# Redesigning an antibody Fv against the resolvase RusA

The target is the Holliday junction resolvase RusA from Bacillaceae.

Target sequence: MGIKLTIPGRCVPAVRMTQRSKYTKQAKRYLSYKQSVAIIARHKYKGEPIDDKLSVNLKVYLSGGNQGDIDNYFKSVTDACNKIIYKDDRQIVKAEMQKIECGKKDERVEVNFMRLE

Starting Fv, numbered sequentially along each chain: VH: QVQLVESGGGVVRPGRSLRLSCAASGFTFSDHVMNWVRQAPGKGLEWVAYILAATGEKYYRDSVKGRFTISRDDSKNTLYLQMNSLRTEDTAVYYCARPLEHTLSDPGFESALDVWGLGTTVTVSS VL: DIVMTQSPLSLSVTPGEPASISCRSSQSLLARKRYTFLDWYLQKPGHSPQLLIYLASKRFSGVPDRFSGSGSGTEYTLKISRVEAEDVGVYYCMQGLEIPRTFGQGTKLEIK

Predicted complex (target, then binder):
Amino acid sequence: MGIKLTIPGRCVPAVRMTQRSKYTKQAKRYLSYKQSVAIIARHKYKGEPIDDKLSVNLKVYLSGGNQGDIDNYFKSVTDACNKIIYKDDRQIVKAEMQKIECGKKDERVEVNFMRLE
Amino acid sequence: QVQLVESGGGVVRPGRSLRLSCAASGFTFSDHVMNWVRQAPGKGLEWVAYILAATGEKYYRDSVKGRFTISRDDSKNTLYLQMNSLRTEDTAVYYCARPLEHTLSDPGFESALDVWGLGTTVTVSS
Amino acid sequence: DIVMTQSPLSLSVTPGEPASISCRSSQSLLARKRYTFLDWYLQKPGHSPQLLIYLASKRFSGVPDRFSGSGSGTEYTLKISRVEAEDVGVYYCMQGLEIPRTFGQGTKLEIK
């Protein structure tokens, strides 16, 4: 039994930010996406952040275009859920990640956070 | 200059429909969560709905769920509120509002409303 | 739903005197032990609302420094150190922690 989120729209992969770079168009787009994920997670999960070790299954549905590395999509979603779903992303000890080709209107993220043991 | 302009208000009978629009200018509309807030005559403020940036996820107050639909068209910088099955208690001035842009390192999921439109009046009466 | 309760509902103040408006929430507005999602708005007669204070105590750009916000947990206060004629209107607190976002009932400030 896990916490499942569906995040509609094209996933924005994590980007490295500095004090200056956080004002770029790319950084603002990423921050806006993280805010949306955080709001969705907050509405889906009302309990205290999980303290257990976690396994995460992530599927990123993308329709062509420039694509980033899968780990940056994973980081984007899991950083947004930090301190909402779980206390610390170091609790994630197992992960499965996929990029899946889809049609434009079907772009989304499906993610499942599962307690281990 | 950051600006929000609502339109589409009017006088309708109960059970009818109206569609409100909010035209945005002076900022990157697609980056912002957008809100509808209403105010009945002589009453306080009441949040109605918001729609997320990027994901388009929608959230409503319970009294309008199933009757109202918030939507956005980022190519037109326009926020919409489709109001079906209108009731007399929906009579109000309707404002669109933009949340304050944050640059915090933690993802904030709700922000204060820093820009408000002038409002458009919806009157539902028989 | 988080209930926001303001007091007083009406306030009459002599120009130049201080004013204080209270807002109570039915639960703590502190998120992640760091952010308090409590905002204050002023609606002047005939106008749409304008933001004064966000995150309980941060003054929005262009708001005079005679306005200050304080409080934590479930108790919040907006203070005006010296009321001016332009401060007339209805003041609302709002919580941004949970859906639905909710406002207090409003406090009407008038000049004696």
């Amino acid at each position: 039994m896990g916490i499942k989120l569906t995040i509609p729209g094209r996933c924005v992969p994590a980007v490295r930010m500095t004090q200056r770079s956080k004002y770029t168009k790319q950084a603002k787009r990423y921050l806006s996406y993280k805010q949306s994920v955080a709001i969705i997670a907050r509405h889906k999960y009302k309990g205290e952040p999980i303290d257990d070790k976690l396994s995460v299954n992530l599927k990123v549905y993308l329709s062509g275009g420039n694509q980033g590395d899968i780990d940056n999509y994973f980081k984007s979603v899991t950083d947004a859920c930090n301190k909402i779903i779980y206390k610390d992303d170091r609790q994630i000890v197992k992960a499965e990640m996929q990029k899946i080709e889809c049609g434009k209107k079907d772009e989304r993220v499906e993610v499942n956070f599962m307690r281990l043991e | 200059q950051v600006q929000l302009v609502e339109s589409g208000g009017g006088v309708v009978r109960p059970g009818r429909s109206l569609r409100l629009s909010c035209a945005a200018s002076g900022f990157t509309f697609s980056d912002h969560v957008m809100n509808w807030v209403r105010q009945a005559p002589g009453k306080g403020l009441e949040w109605v709905a918001y729609i997320l940036a990027a994901t388009g996820e929608k959230y409503y107050r319970d009294s309008v769920k199933g009757r109202f639909t918030i939507s956005r068209d980022d190519s037109k910088n326009t926020l919409y509120l489709q109001m079906n099955s209108l009731r007399t208690e929906d009579t109000a001035v309707y404002y669109c509002a933009r949340p304050l842009e944050h640059t915090l390192s933690d993802p904030g999921f709700e922000s204060a409303l820093d820009v408000w439109g002038l409002g458009t009046t919806v009157t539902v009466s028989s | 739903d988080i209930v926001m309760t303001q007091s007083p509902l009406s306030l009459s103040v002599t120009p130049g005197e201080p004013a204080s408006i209270s807002c109570r929430s039915s639960q703590s507005l502190l998120a992640r032990k760091r952010y308090t999602f409590l905002d204050w708005y002023l609606q002047k007669p005939g106008h749409s609302p304008q933001l004064l204070i966000y995150l309980a105590s941060k003054r929005f750009s262009g708001v005079p420094d005679r306005f200050s916000g304080s409080g934590s947990g479930t108790e919040y206060t907006l203070k005006i150190s010296r009321v001016e004629a332009e401060d007339v209107g209805v003041y609302y607190c709002m919580q941004g922690l949970e859906i639905p976002r909710t406002f207090g009932q409003g406090t009407k400030l008038e000049i004696k």

Every structure and outcome described here comes from computational prediction, with nothing measured experimentally.

## Step 1: What do heavy-chain L52V and F109L do?

Heavy-chain L52 rests against target S36, I39 and I40, while F109 meets target A38 and R42.

Prediction: The pair is strongly deleterious, so the starting design remains the parent. No reliable binding pose emerges. Both mutations shrink hydrophobic side chains, which may leave gaps along the target helix, but their effects cannot be separated.

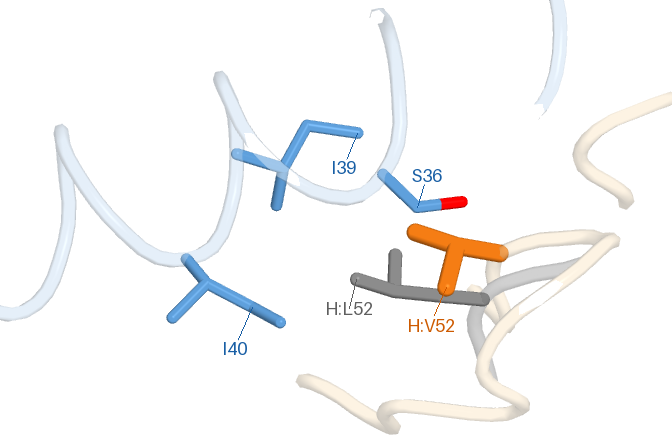
Heavy-chain L52V beside target S36, I39 and I40, with the old side chain gray, the new one orange and target residues blue. Dashes in these pictures mark polar contacts in a single prediction; a bond that most other predictions lack is treated as absent in the text.

## Step 2: How does heavy-chain L52V fare with T55P?

The same valine mutation now accompanies a proline at heavy-chain 55, where threonine contacts target P8, S36 and I40.

Prediction: This variant ranks far lower and is dropped. Its placement on the target is uncertain. L52V is the shared suspect, though it is never tested alone, and proline could also distort CDR-H2.

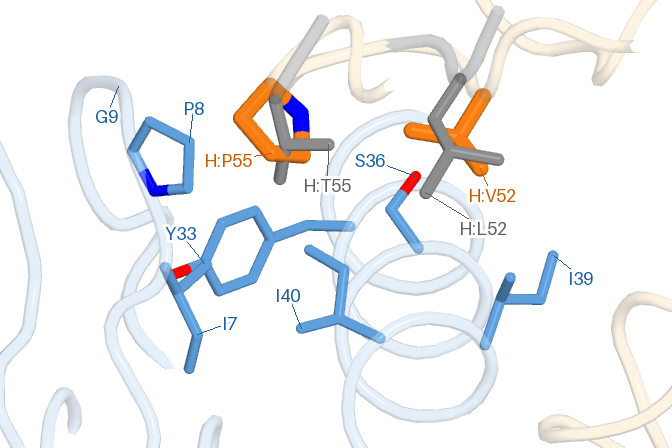
Heavy-chain T55P and L52V near target P8, S36, I39 and I40.

## Step 3: What is the effect of heavy-chain Y59I?

This CDR-H2 tyrosine lies against target H43.

Prediction: The mutation is strongly deleterious, and the parent stays. The complex can no longer be modelled with confidence. A flat aromatic ring probably covers the target histidine in a way that short, branched isoleucine cannot.

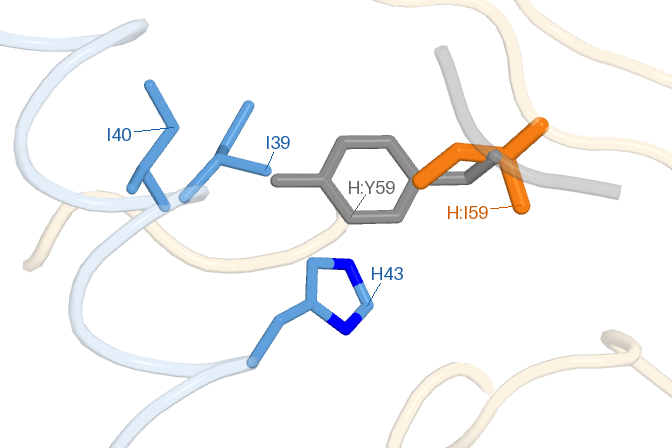
Heavy-chain Y59I with target I39, I40 and H43.

## Step 4: What happens with heavy-chain Y50I and T55N?

In CDR-H2, Y50 touches target I39 and hydrogen-bonds to target H43. Heavy-chain T55 meets target P8, S36 and I40.

Prediction: The pair ranks higher and becomes the parent. Heavy-chain I50 has no persistent target contact, and N55 keeps only target P8. These thinner contacts do not explain the gain, but the tyrosine's hydrogen bond appears dispensable.

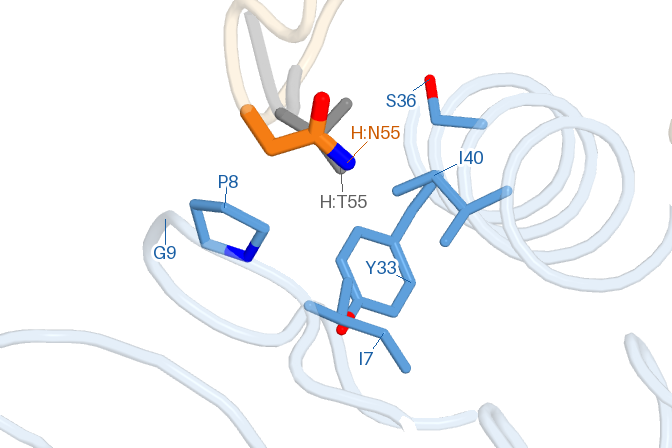
Heavy-chain T55N among target P8, Y33, S36 and I40.

## Step 5: How do heavy-chain N55T and H102P compare with the parent?

Heavy-chain N55, touching only target P8, returns to threonine. H102, in CDR-H3, has no consistent partner on the target.

Prediction: The combination is beneficial and is carried forward. Heavy-chain T55 contacts target P8, Y33 and I40, while P102 settles against target L31 and Q35. Heavy-chain L104 also reaches target M17 and K22. Proline may steady the loop in a useful shape, though either mutation could account for the gain.

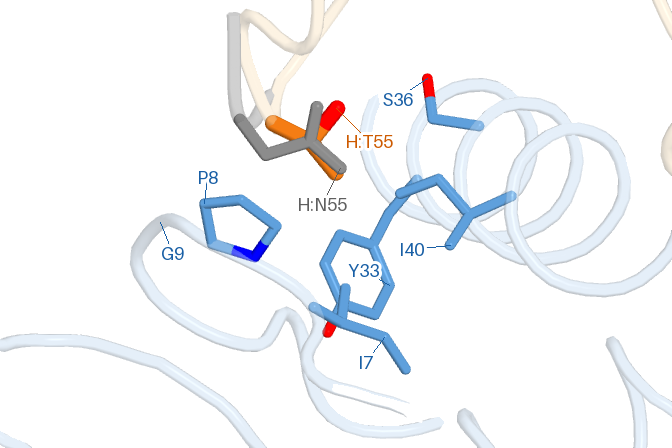
Heavy-chain N55T beside target P8, Y33 and I40.

## Step 6: What do heavy-chain H32Q and light-chain I99Q change?

H32 in CDR-H1 grazes target S32, and I99 in CDR-L3 leans on target H43.

Prediction: The pair is neutral and is not kept. Heavy-chain Q32 makes no lasting contact, and light-chain Q99 only brushes target I39 and H43. Neither original contact seems essential.

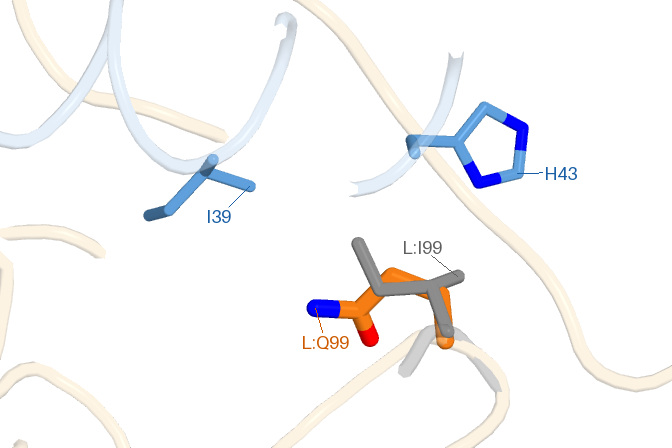
Light-chain I99Q next to target I39 and H43.

## Step 7: What follows from heavy-chain L100V and light-chain Y35F?

L100 in CDR-H3 just reaches target Q35, while Y35 in CDR-L1 has no regular contact.

Prediction: The variant ranks about level with the parent, which stays. Neither new side chain engages the target, so these conservative mutations probably have little to disturb.

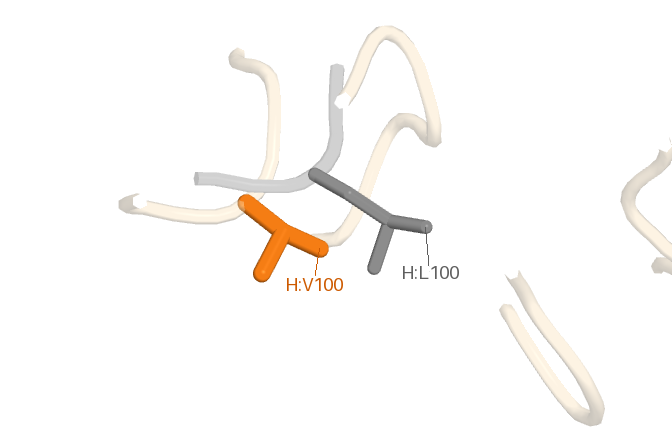
Heavy-chain L100V, with no target residue close enough to be drawn.

## Step 8: How does heavy-chain G108L fare?

This CDR-H3 glycine makes glancing contact with target Q35 and A38.

Prediction: The mutation is neutral, so glycine remains. Leucine fits against target K34, A38 and A80, and light-chain E98 gains a salt bridge to target R42. The added contacts bring no clear advantage, perhaps because replacing a flexible glycine strains the loop.

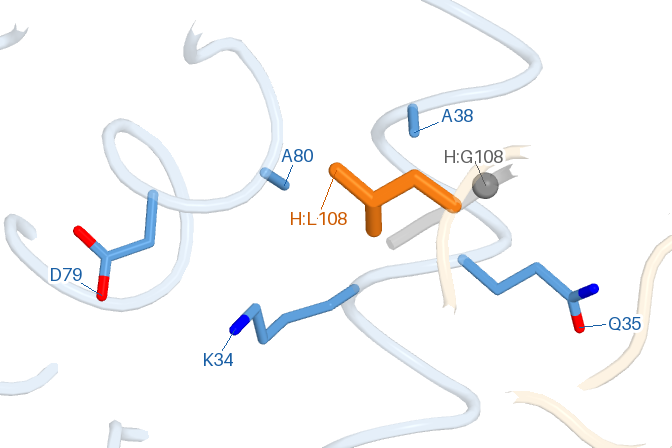
Heavy-chain G108L near target K34, A38 and A80.

## Step 9: What does heavy-chain A54H do?

This small CDR-H2 residue lightly touches target G9 and Y33.

Prediction: The variant ranks far higher and becomes the parent. Histidine nestles against target R29, S32 and Y33 and hydrogen-bonds to S32, which heavy-chain D31 now also presses against. This single mutation earns the credit. It likely fills space that alanine leaves empty while giving the target serine a polar partner.

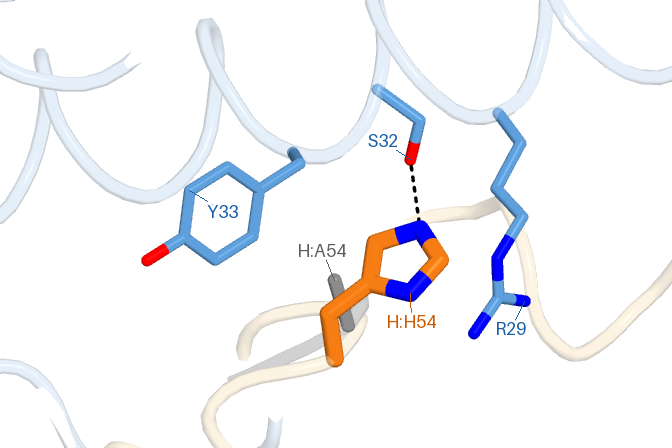
Heavy-chain A54H with target R29, S32 and Y33.

## Step 10: What happens with heavy-chain P99L and light-chain A31Y?

Neither P99 in CDR-H3 nor A31 in CDR-L1 holds a stable contact with the target.

Prediction: Together they are beneficial, and both are kept. Heavy-chain L99 meets target Q35, and light-chain Y31 lies against target R42. Backbone hydrogen bonds form from heavy-chain L100 to target Q35 and from heavy-chain G108 to target R42. Heavy-chain D106 gains a salt bridge to target K83, while light-chain R32 loses its hydrogen bond to the backbone of target A80.

Aromatic rings pair well with arginine, and removing proline may let CDR-H3 resettle. Either could contribute.

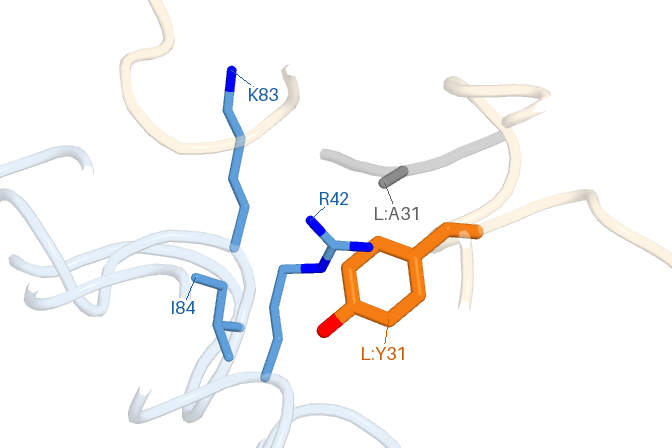
Light-chain A31Y beside target R42, K83 and I84.

## Step 11: What is the effect of heavy-chain D31Y and P102Q?

D31 in CDR-H1 contacts target R29 and S32, with a backbone hydrogen bond to the serine. Heavy-chain P102 sits against target L31 and Q35.

Prediction: The effect is neutral, and the parent stands. Both replacements keep those contacts, and tyrosine adds target K25 and K28. However, heavy-chain L99 and E110 lose their hold on target Q35, so gains and losses may cancel.

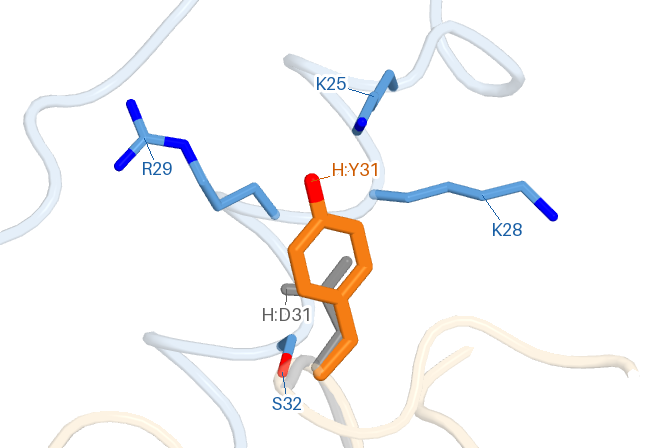
Heavy-chain D31Y alongside target K25, K28, R29 and S32.

## Step 12: How do heavy-chain L104D and P107T rank?

Within CDR-H3, L104 touches target M17 and K22, and P107 touches target K34.

Prediction: They rank about the same as the parent and are set aside. Aspartate retains only target M17, while threonine spans target L31, K34 and Q35. The salt bridge from heavy-chain D106 to target K83 disappears. Threonine's wider reach may offset these losses.

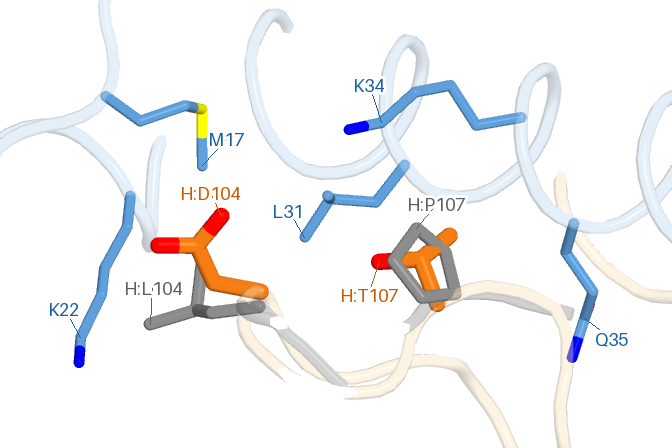
Heavy-chain P107T and L104D with target M17, K22, L31, K34 and Q35.

## Step 13: What do heavy-chain D31L and H54Q change?

Heavy-chain D31 and H54 both contact target R29 and hydrogen-bond to target S32. The histidine also meets target Y33.

Prediction: The pair is neutral, leaving the parent in place. Leucine keeps the backbone hydrogen bond and adds target K28. Glutamine loses target R29 but still bonds to S32 and touches Y33. Heavy-chain T55 gains target Y33, while heavy-chain L99 loses target Q35. Glutamine probably shares enough of histidine's reach and polarity to stand in for it.

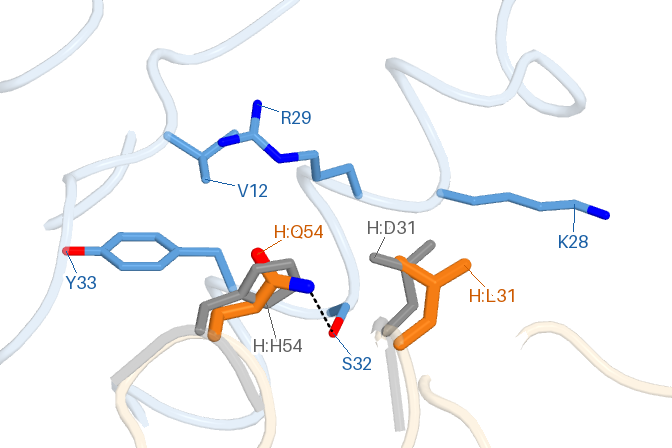
Heavy-chain H54Q and D31L near target K28, R29, S32 and Y33.

## Step 14: What follows from heavy-chain L104Y and P107Q?

Larger side chains replace the leucine against target M17 and K22 and the proline against target K34.

Prediction: The ranking is essentially unchanged, and neither mutation is adopted. Tyrosine preserves both of leucine's contacts, while glutamine touches target L31 and hydrogen-bonds to target K34. Heavy-chain D106 again loses its salt bridge to target K83. This stretch of CDR-H3 seems to tolerate varied chemistry.

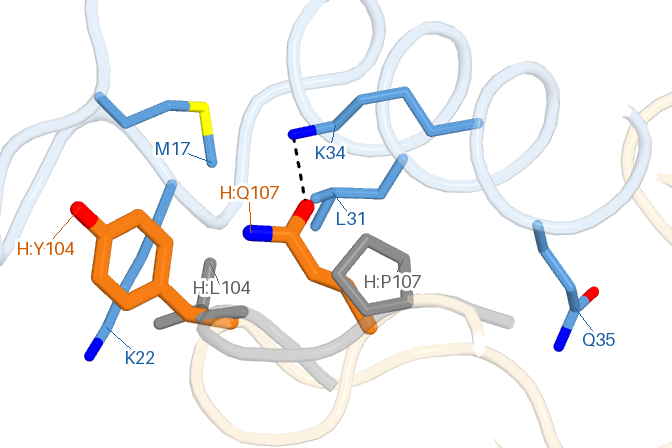
Heavy-chain L104Y and P107Q beside target M17, K22, L31 and K34.

## Step 15: How do light-chain L97N and I99V fare?

In CDR-L3, the backbone of L97 hydrogen-bonds to target R42, and I99 rests on target H43.

Prediction: The outcome is neutral, and the parent is retained. Asparagine keeps the hydrogen bond, as a backbone interaction often allows, while valine only skims target H43. Heavy-chain L99 loses target Q35, but light-chain R101 no longer sits close to target R42. Reduced charge repulsion may balance the lost packing.

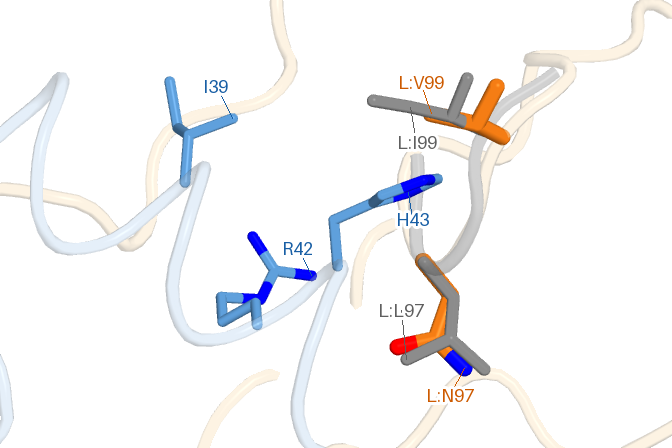
Light-chain L97N and I99V with target I39, R42 and H43.

## What this target wants from a binder

The best design is the parent from step 10, which ranks far higher than the start and has a confidently predicted interface. It carries heavy-chain Y50I, A54H, P99L and H102P, plus light-chain A31Y.

Final sequence: VH: QVQLVESGGGVVRPGRSLRLSCAASGFTFSDHVMNWVRQAPGKGLEWVAIILAHTGEKYYRDSVKGRFTISRDDSKNTLYLQMNSLRTEDTAVYYCARLLEPTLSDPGFESALDVWGLGTTVTVSS VL: DIVMTQSPLSLSVTPGEPASISCRSSQSLLYRKRYTFLDWYLQKPGHSPQLLIYLASKRFSGVPDRFSGSGSGTEYTLKISRVEAEDVGVYYCMQGLEIPRTFGQGTKLEIK

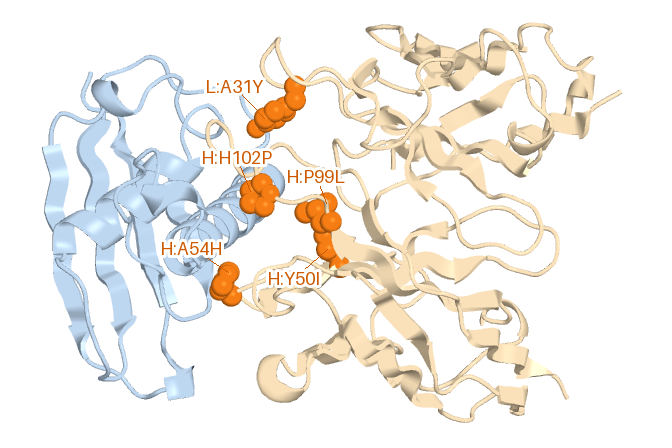
The final complex, with the target pale blue, the binder pale orange and side chains that differ from the start as orange spheres.

The predictions favor close coverage of the target helix from R29 to H43. In CDR-H2, that means hydrophobic L52 against target I39 and I40, aromatic Y59 against target H43, and a residue at heavy-chain 54 that can hydrogen-bond to target S32. Histidine gives the clearest gain there, and glutamine appears acceptable.

They also favor a CDR-H3 that surrounds target Q35, and aromatics around target R42, namely heavy-chain F109 and light-chain Y31 and F37, supported by backbone hydrogen bonds. This advice rests on paired mutations and modelled contacts, so individual contributions are less certain. Heavy-chain 31, 102, 104, 107 and 108 accept other side chains, but extra contacts there bring no predicted benefit.

The changes to avoid, according to the predictions, are those that trim the central packing: heavy-chain Y59I, and heavy-chain L52V combined with either F109L or T55P.